Shaping a nanobody to a site on 3-ketoacyl-CoA thiolase

A surface that mixes nonpolar patches with amides and charges poses two problems at once. A binder must cover the hydrocarbon closely, yet supply a partner for each polar group it takes away from water. The site considered here, on 3-ketoacyl-CoA thiolase from an Actinomycetes bacterium, is such a surface. All structures and binding outcomes below come from computation, not experiment.

Target sequence, possibly one domain of the protein: MTIDWLLRDTAAPSDVAPLSEYLAGSAEGKLMLPFCAACQHPLDLDQLHCDECAHQVRVWQIVEPAGRVTVSIMMNRVDARYVKQEAAYPVIEVSLNSGHRIIVSTSTVSDAPIASGTEVRLEFVQVGTQYIPRIINTAVKG

Starting nanobody: QVQLVESGGGLVQPGRSLRLSCAASGYTIEYYISAWYRQAPGKQRELVASIASDGYLYYADSVKGRFTISRDNGKNTVYLQMNSLKPEDTAVYYCNVNARLYWGQGTQVTVSS

Here is the predicted structure of the unmutated complex.
């Protein structure tokens, strides 16, 4: 069990809808993400309606915590109430093998973006009493 | 390797019933969405019914009240009970697991006088 290097406990996500299923999965080391009940299109966490067929019911399923990096940037804005770092940190969009996209950072300290197209896996780290996914990486020397 | 094997299709008269089975191997279906799709010649494949990991059921409007999807986790098998069959139900029926990811080979259902 690893405490997150980036977020302070004050940044822990709240265990309320629509995040309840996601956070319950993370606490068990499982990536739980929503799909459209009617057409099985992958949905973003905050998406209530299918953007393919407009159906309004979501179903949740474990997905493989693996995918490819699509966008990686270094975030220069630091809000000290929520972020432990005083320097820029990576913010990375991953296209999961399930078809979902998720925005995460690395599981260990990093001062560099990850190249687009890189295959990555996710693990879970602790923020407060909650768990969140992070890209498994080798520690980067600062 | 994941294998999904459908069975139970055939030729039946209108108004009769069939029960399709989909046995999965190499993959535990309990924690994933399972579904039946069908495709008639010259038409797009359409979702017929699905069962989510938490038991939530979805049915296409054209089959509501006539078809029932179910799952036996102990046998790692998904079923489609098809009652009151109509000629428009004629199609190849495909088992699908993990939200469009794994597909069976299909089983033919023909409803004809």
């Amino acid at each position: 069990m690893t405490i997150d290097w980036l977020l302070r406990d004050t940044a822990a996500p709240s265990d309320v809808a629509p995040l309840s299923e996601y956070l319950a999965g993370s606490a068990e080391g499982k990536l739980m993400l929503p799909f459209c009940a009617a057409c099985q299109h992958p949905l973003d966490l905050d998406q209530l309606h299918c953007d393919e067929c407009a159906h309004q019911v979501r179903v949740w399923q474990i997905v493989e915590p693996a995918g490819r990096v699509t966008v990686s940037i270094m975030m220069n804005r630091v809000d000290a109430r929520y972020v432990k770092q005083e320097a820029a940190y990576p913010v990375i969009e991953v296209s999961l093998n399930s078809g979902h996209r998720i925005i995460v950072s690395t599981s260990t300290v990093s001062d560099a973006p990850i190249a687009s197209g890189t295959e990555v896996r996710l693990e879970f780290v602790q923020v407060g009493t909650q768990y969140i996914p992070r890209i498994i990486n080798t520690a980067v020397k600062g | 390797q994941v294998q999904l094997v459908e069975s139970g299709g055939g030729l039946v008269q209108p108004g009769r019933s069939l029960r399709l089975s989909c046995a999965a191997s190499g993959y535990t279906i309990e924690y994933y969405i399972s579904a039946w799709y069908r495709q008639a010649p010259g038409k797009q494949r359409e979702l017929v019914a699905s069962i989510a990991s938490d038991g939530y059921l979805y049915y296409a409007d054209s089959v509501k009240g006539r078809f029932t999807i179910s799952r036996d986790n102990g046998k790692n098998t998904v079923y489609l009970q098809m009652n009151s069959l109509k000629p428009e139900d004629t199609a190849v029926y495909y088992c699908n697991v993990n939200a469009r990811l794994y597909w069976g080979q299909g089983t033919q259902v023909t409803v004809s006088s």

Residues are numbered sequentially along each chain, not by an antibody scheme. The target presents F35 and V59 to I62 on strands, A37 to Q40 on a loop, and E21 and E28 on helices. The nanobody meets it mainly through its three binding loops, CDR1, CDR2 and CDR3. Each round mutates the best design so far.

1. The binder changes Y to P at position 32 and I to P at 33 in CDR1, and S to L at 50 in CDR2. With these mutations, predicted binding is far weaker than for the starting design. Y32 originally rests on target Q61, while I33 covers F35, V59 and Q61 and hydrogen-bonds to Q61 through its backbone. Proline has no backbone NH and may distort this stretch, although leucine could also crowd the target loop that S50 grazes.

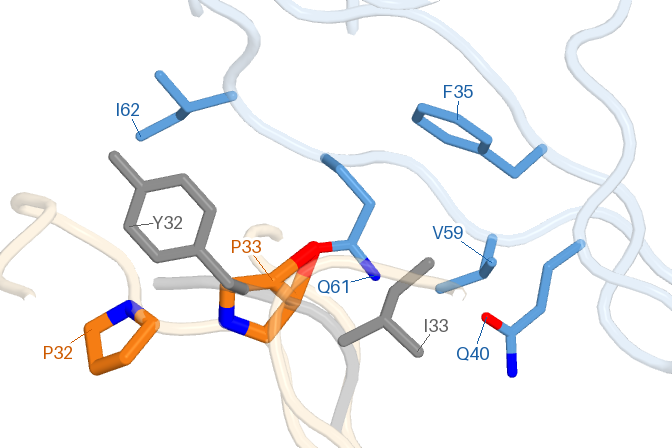
Y to P at position 32 and I to P at 33 are shown near target F35, V59 and Q61, with old side chains gray, new ones orange and target residues blue. Each close-up shows one of several predicted models, with close polar atoms joined by dashes; the discussion ignores those that don't recur across predictions.

2. The only mutation is I to L at position 33. Of the starting design and this variant, the former is predicted to be much the better binder. The variant has no reliable placement on the target. Leucine matches isoleucine in size and nonpolar character but branches one carbon farther out, so the fit against target F35, V59 and Q61 probably depends on shape.

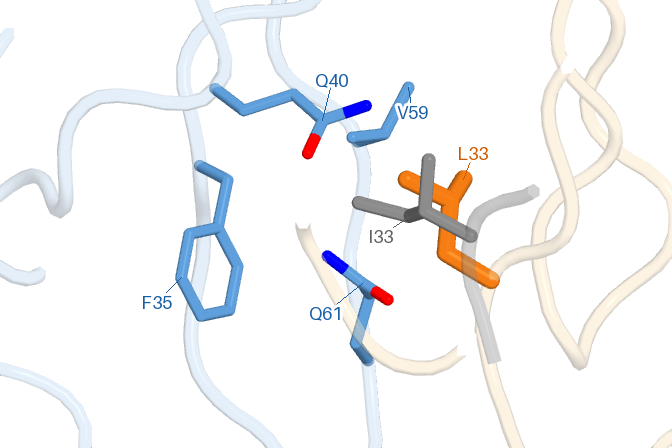
I to L at position 33 is shown with target F35, V59 and Q61.

3. The mutations are Y to H at position 58 in CDR2 and A to V at 99 in CDR3. This form is expected to grip the target about as tightly as the starting design, which is retained. H58 adds target A37 to the tyrosine's contact with A38. V99 reaches beyond F35 to Q40 and Q61, with a backbone hydrogen bond to Q61. Binder Y37 gains a hydrogen bond to Q40, but R100 loses its hold there, so gains and losses may cancel.

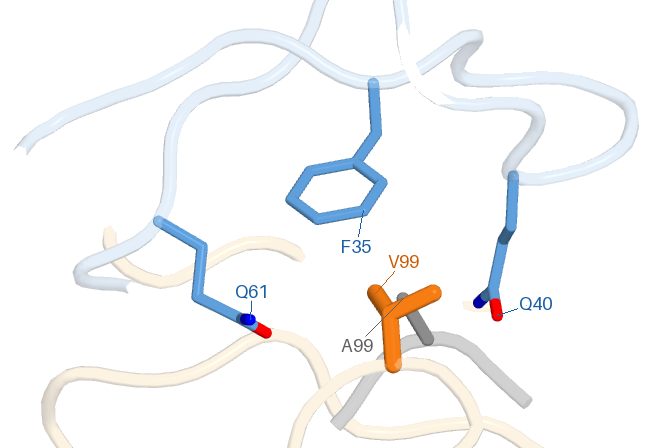
A to V at position 99 is shown with target F35, Q40 and Q61.

4. CDR2 changes L to A at position 57 and Y to H at 58. With both in place, modelled binding is stronger than for the starting design, and both carry forward. Neither residue at 57 holds a steady contact, while the compact H58 again touches target A37 and A38. Binder Y37 packs against and hydrogen-bonds to Q40, and S50 bonds to the backbone of A37. The pair may let the binder settle closer to this loop.

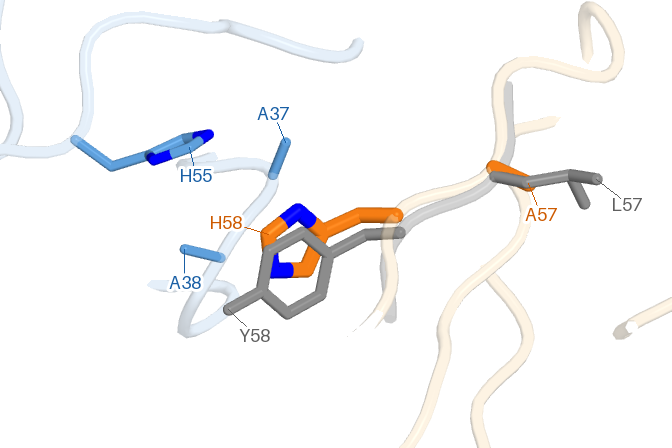
L to A at position 57 and Y to H at 58 are shown near target A37, A38 and H55.

5. CDR1 changes Y to W at position 31 and I to R at 33. Between this variant and the best design so far, the prediction strongly favors the latter. Y31 lies against target I62, where tryptophan would need more room. Arginine brings a long, charged chain to the largely nonpolar seat on F35 and V59. Either could explain why no dependable complex emerges.

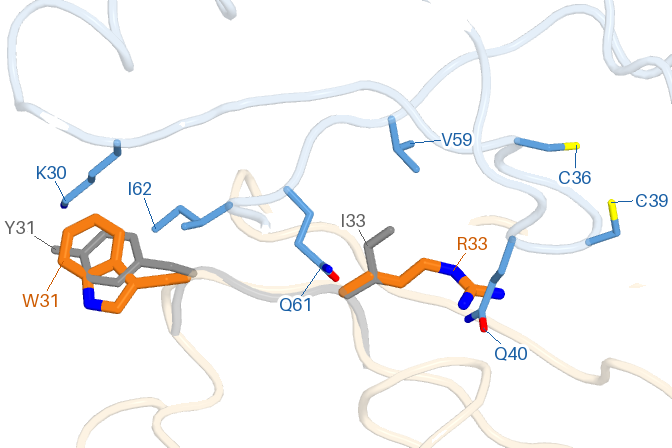
Y to W at position 31 and I to R at 33, overlaid on the earlier pose, are shown with target K30, V59, Q61 and I62.

6. The mutations are Y to L at position 32, Y to E at 56 and A to R at 99. This form is predicted to hold the target far less tightly than the best design so far. Beforehand, Y32 covers target Q61 and I62, Y56 covers V57 and V59, and A99 touches F35. Removing two rings and placing charges against two nonpolar patches plausibly undermines that packing.

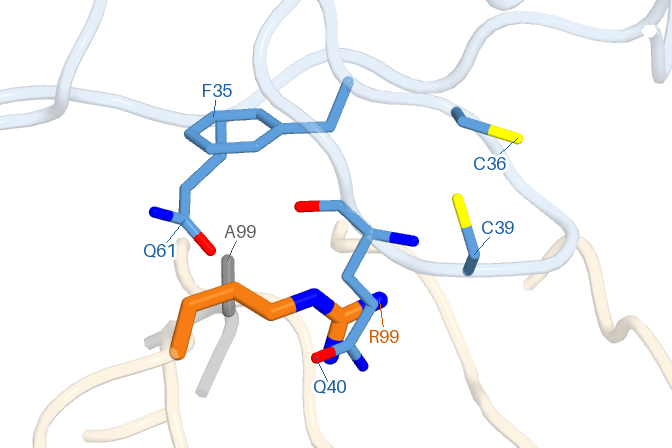
A to R at position 99, overlaid on the earlier pose, is shown with target F35, Q40 and Q61.

7. CDR1 changes T to D at position 28 and E to S at 30, and CDR3 changes A to V at 99. With these in place, computed binding is stronger, and all three are kept. Positions 28 and 30 make no steady contact before or after. V99 adds packing on target Q40 and a backbone hydrogen bond to Q61, while binder Y37 and R100 give up some contact with Q40. Valine also appeared in the neutral round 3, so it cannot simply take the credit.

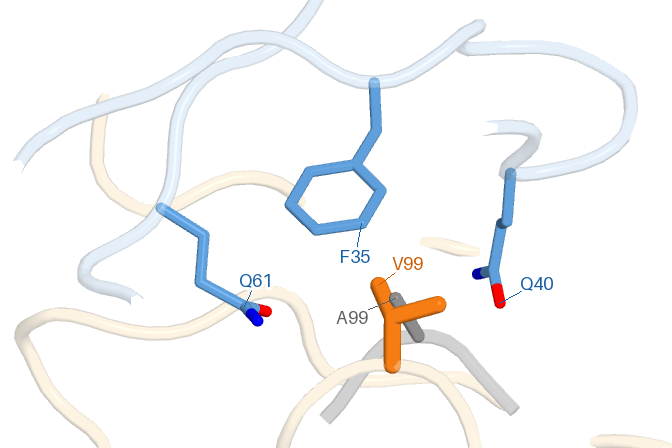
A to V at position 99 is shown beside target F35, Q40 and Q61.

8. The binder changes Y to T at position 31 and Y to N at 56. Of this variant and the best design so far, the variant is expected to bind much more weakly. The original rings lie on target I62 and on A37, V57 and V59, respectively. Short polar side chains probably cannot cover these nonpolar surfaces, though the two losses cannot be separated.

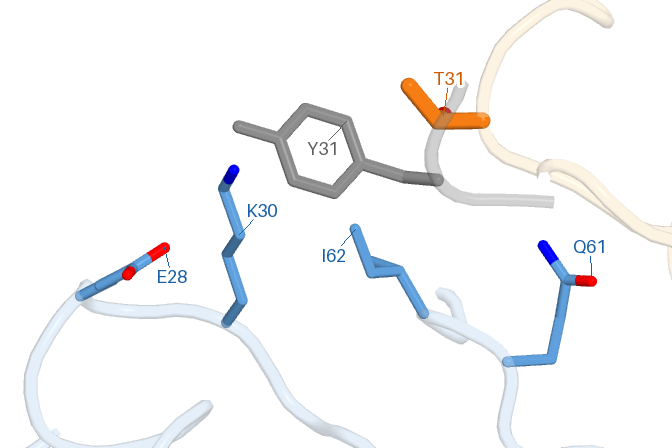
Y to T at position 31 is shown with target E28, K30 and I62.

9. The mutations are Y to F at position 31 and, in CDR3, N to M at 96 and N to I at 98. The resulting form has a far weaker predicted grip than the best design so far. Phenylalanine keeps the ring that meets target I62 but lacks the hydroxyl. N96 only brushes Q40, whereas N98 hydrogen-bonds to Q61, which an isoleucine side chain cannot do. Lost polar pairing is a plausible cause.

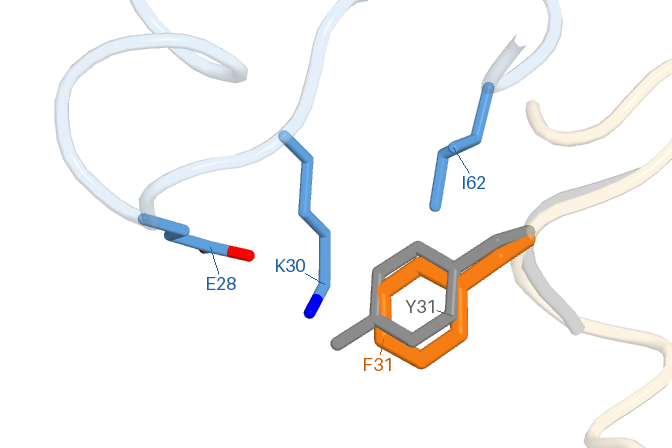
Y to F at position 31, overlaid on the earlier pose, is shown with target E28, K30 and I62.

10. The single mutation is A to S at position 35 in CDR1. With serine in place, predicted binding is stronger, and it is kept. Alanine scarcely reaches target Q40, but serine hydrogen-bonds to it, and binder L47 and R100 now pack against it too. The hydroxyl appears to give the amide a partner while adding little bulk.

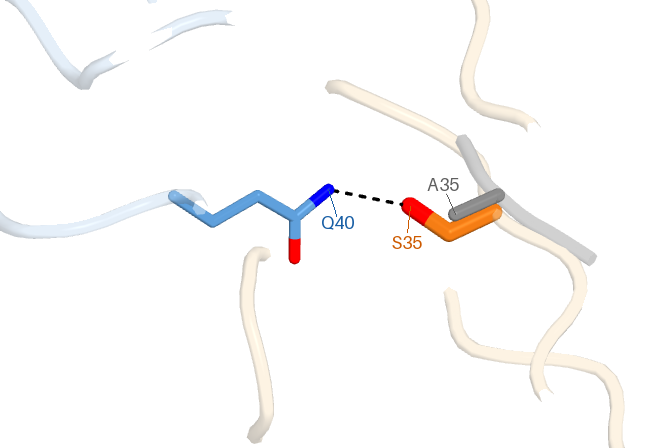
A to S at position 35 is shown with target Q40.

11. CDR2 changes S to G at position 53 and D to R at 54, and CDR3 changes L to I at 101. Of this variant and the best design so far, the variant is the better predicted binder, and all three mutations carry forward. D54 had no steady partner, but R54 packs against target E21 and forms a salt bridge with it. Position 53 loses a faint touch on W60, and 101 stays out of contact. Binder Y31 gains hydrogen bonds to E28 and the I62 backbone, and Y56 adds contact with A37, while R100 loses its bond to C39 and its packing on Q40. Charge pairing may help, but no variant tests it alone.

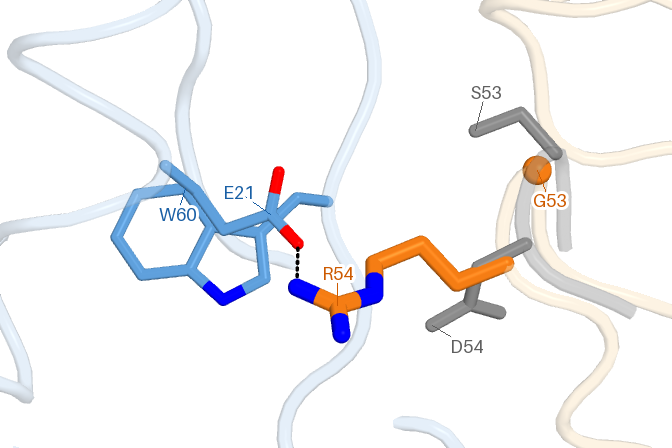
S to G at position 53 and D to R at 54 are shown with target E21 and W60.

12. The mutations are Y to F at position 32, S to Q at 35 and S to Q at 50. This form is modelled as holding the target much less tightly than the best design so far. Phenylalanine could in principle still cover target Q61 and I62. Both serines, however, sit beside Q40, with S35 bonded to it, and two longer glutamines may overfill that space.

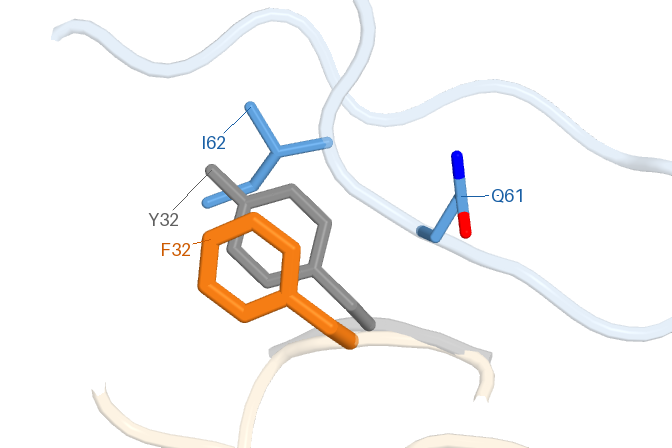
Y to F at position 32, overlaid on the earlier pose, is shown with target Q61 and I62.

13. The binder changes Y to M at position 32 and V to H at 99. With these in place, expected binding falls far below that of the best design so far. Flexible methionine replaces a flat ring on target Q61 and I62. Histidine is larger and more polar than the valine nestled among F35, Q40 and Q61. Either may spoil the fit around Q61.

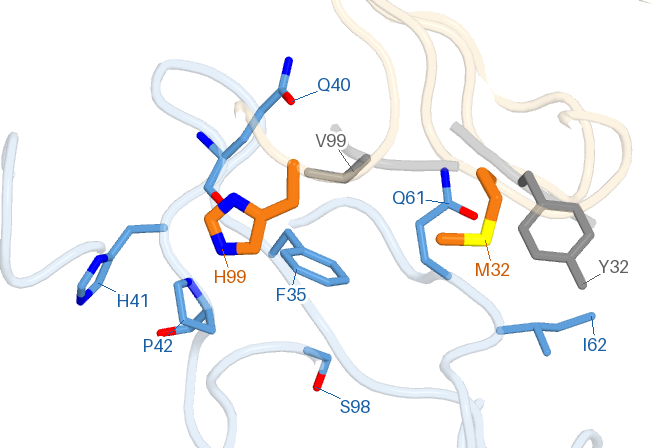
Y to M at position 32 and V to H at 99 are shown with target F35, Q40, Q61 and I62.

14. The mutations are S to P at position 35 and S to G at 50. The prediction prefers the best design so far to this variant by a wide margin. Proline removes the hydroxyl that bonds to target Q40, and glycine removes a side chain that lightly touches A37 and Q40. Both may also disturb the binder's backbone.

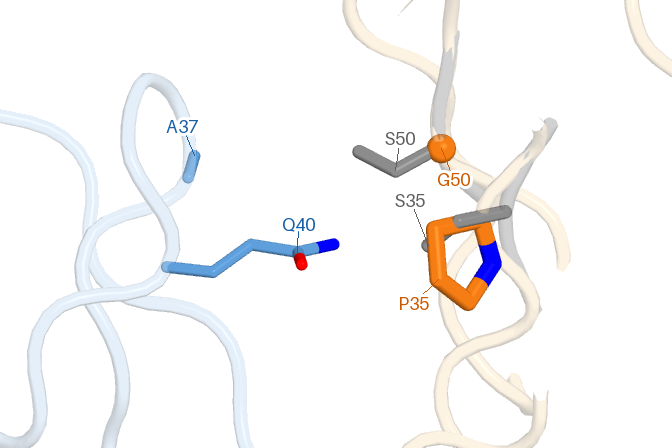
S to P at position 35 and S to G at 50, overlaid on the earlier pose, are shown with target A37 and Q40.

15. The binder changes Y to R at position 31, R to Y at 54 and R to S at 100. This form is predicted to grip far less tightly than the best design so far. Y31 packs on target K30 and I62 and bonds to E28, and arginine there could be repelled by K30. Tyrosine at 54 cannot form the salt bridge to E21, and the hydrogen bond from R100 to the Q40 backbone is also at risk. The individual costs remain unknown.

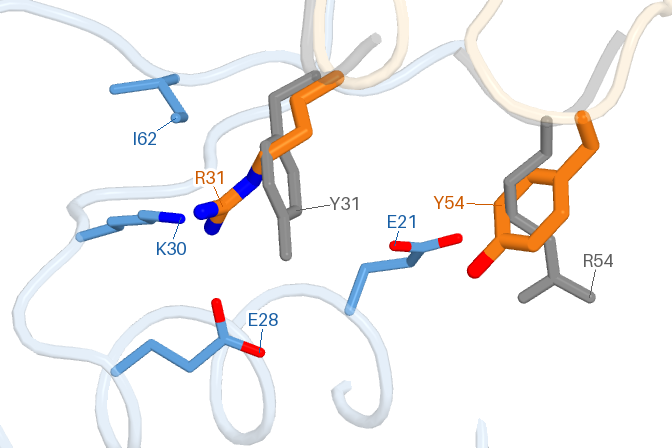
Y to R at position 31 and R to Y at 54, overlaid on the earlier pose, are shown with target E21, E28, K30 and I62.

The best design overall is that of round 11, which includes the mutations from rounds 4, 7 and 10. It is predicted to bind far better than the starting nanobody, with a confidently modelled interface.

Final sequence: QVQLVESGGGLVQPGRSLRLSCAASGYDISYYISSWYRQAPGKQRELVASIAGRGYAHYADSVKGRFTISRDNGKNTVYLQMNSLKPEDTAVYYCNVNVRIYWGQGTQVTVSS

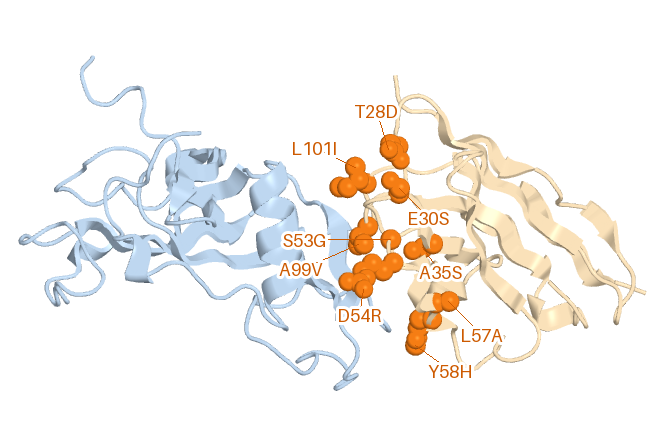
The final complex is shown with the target pale blue, the binder pale orange and the side chains that differ from the start as orange spheres.

For this target, the predictions favor close packing on the strands and well-placed partners for the two glutamines. The binder's I33 covers target F35 and V59, with compact V99 also on F35 and tyrosines at 31, 32 and 56 against I62, Q61 and the two valines. Target Q61 takes hydrogen bonds from binder N98 and the backbones of 33 and 99. Target Q40 is met by the hydroxyls of S35 and Y37. Binder H58 covers A37 and A38, and positively charged R54 complements E21.

The predictions argue against reshaping position 33, even to leucine. They also disfavor replacing the contact tyrosines, putting charges on the nonpolar patches, crowding Q40 and placing proline in CDR1. Only isoleucine at 33 and serine at 35 are supported by single mutations, so the other preferences are inferences from combined changes.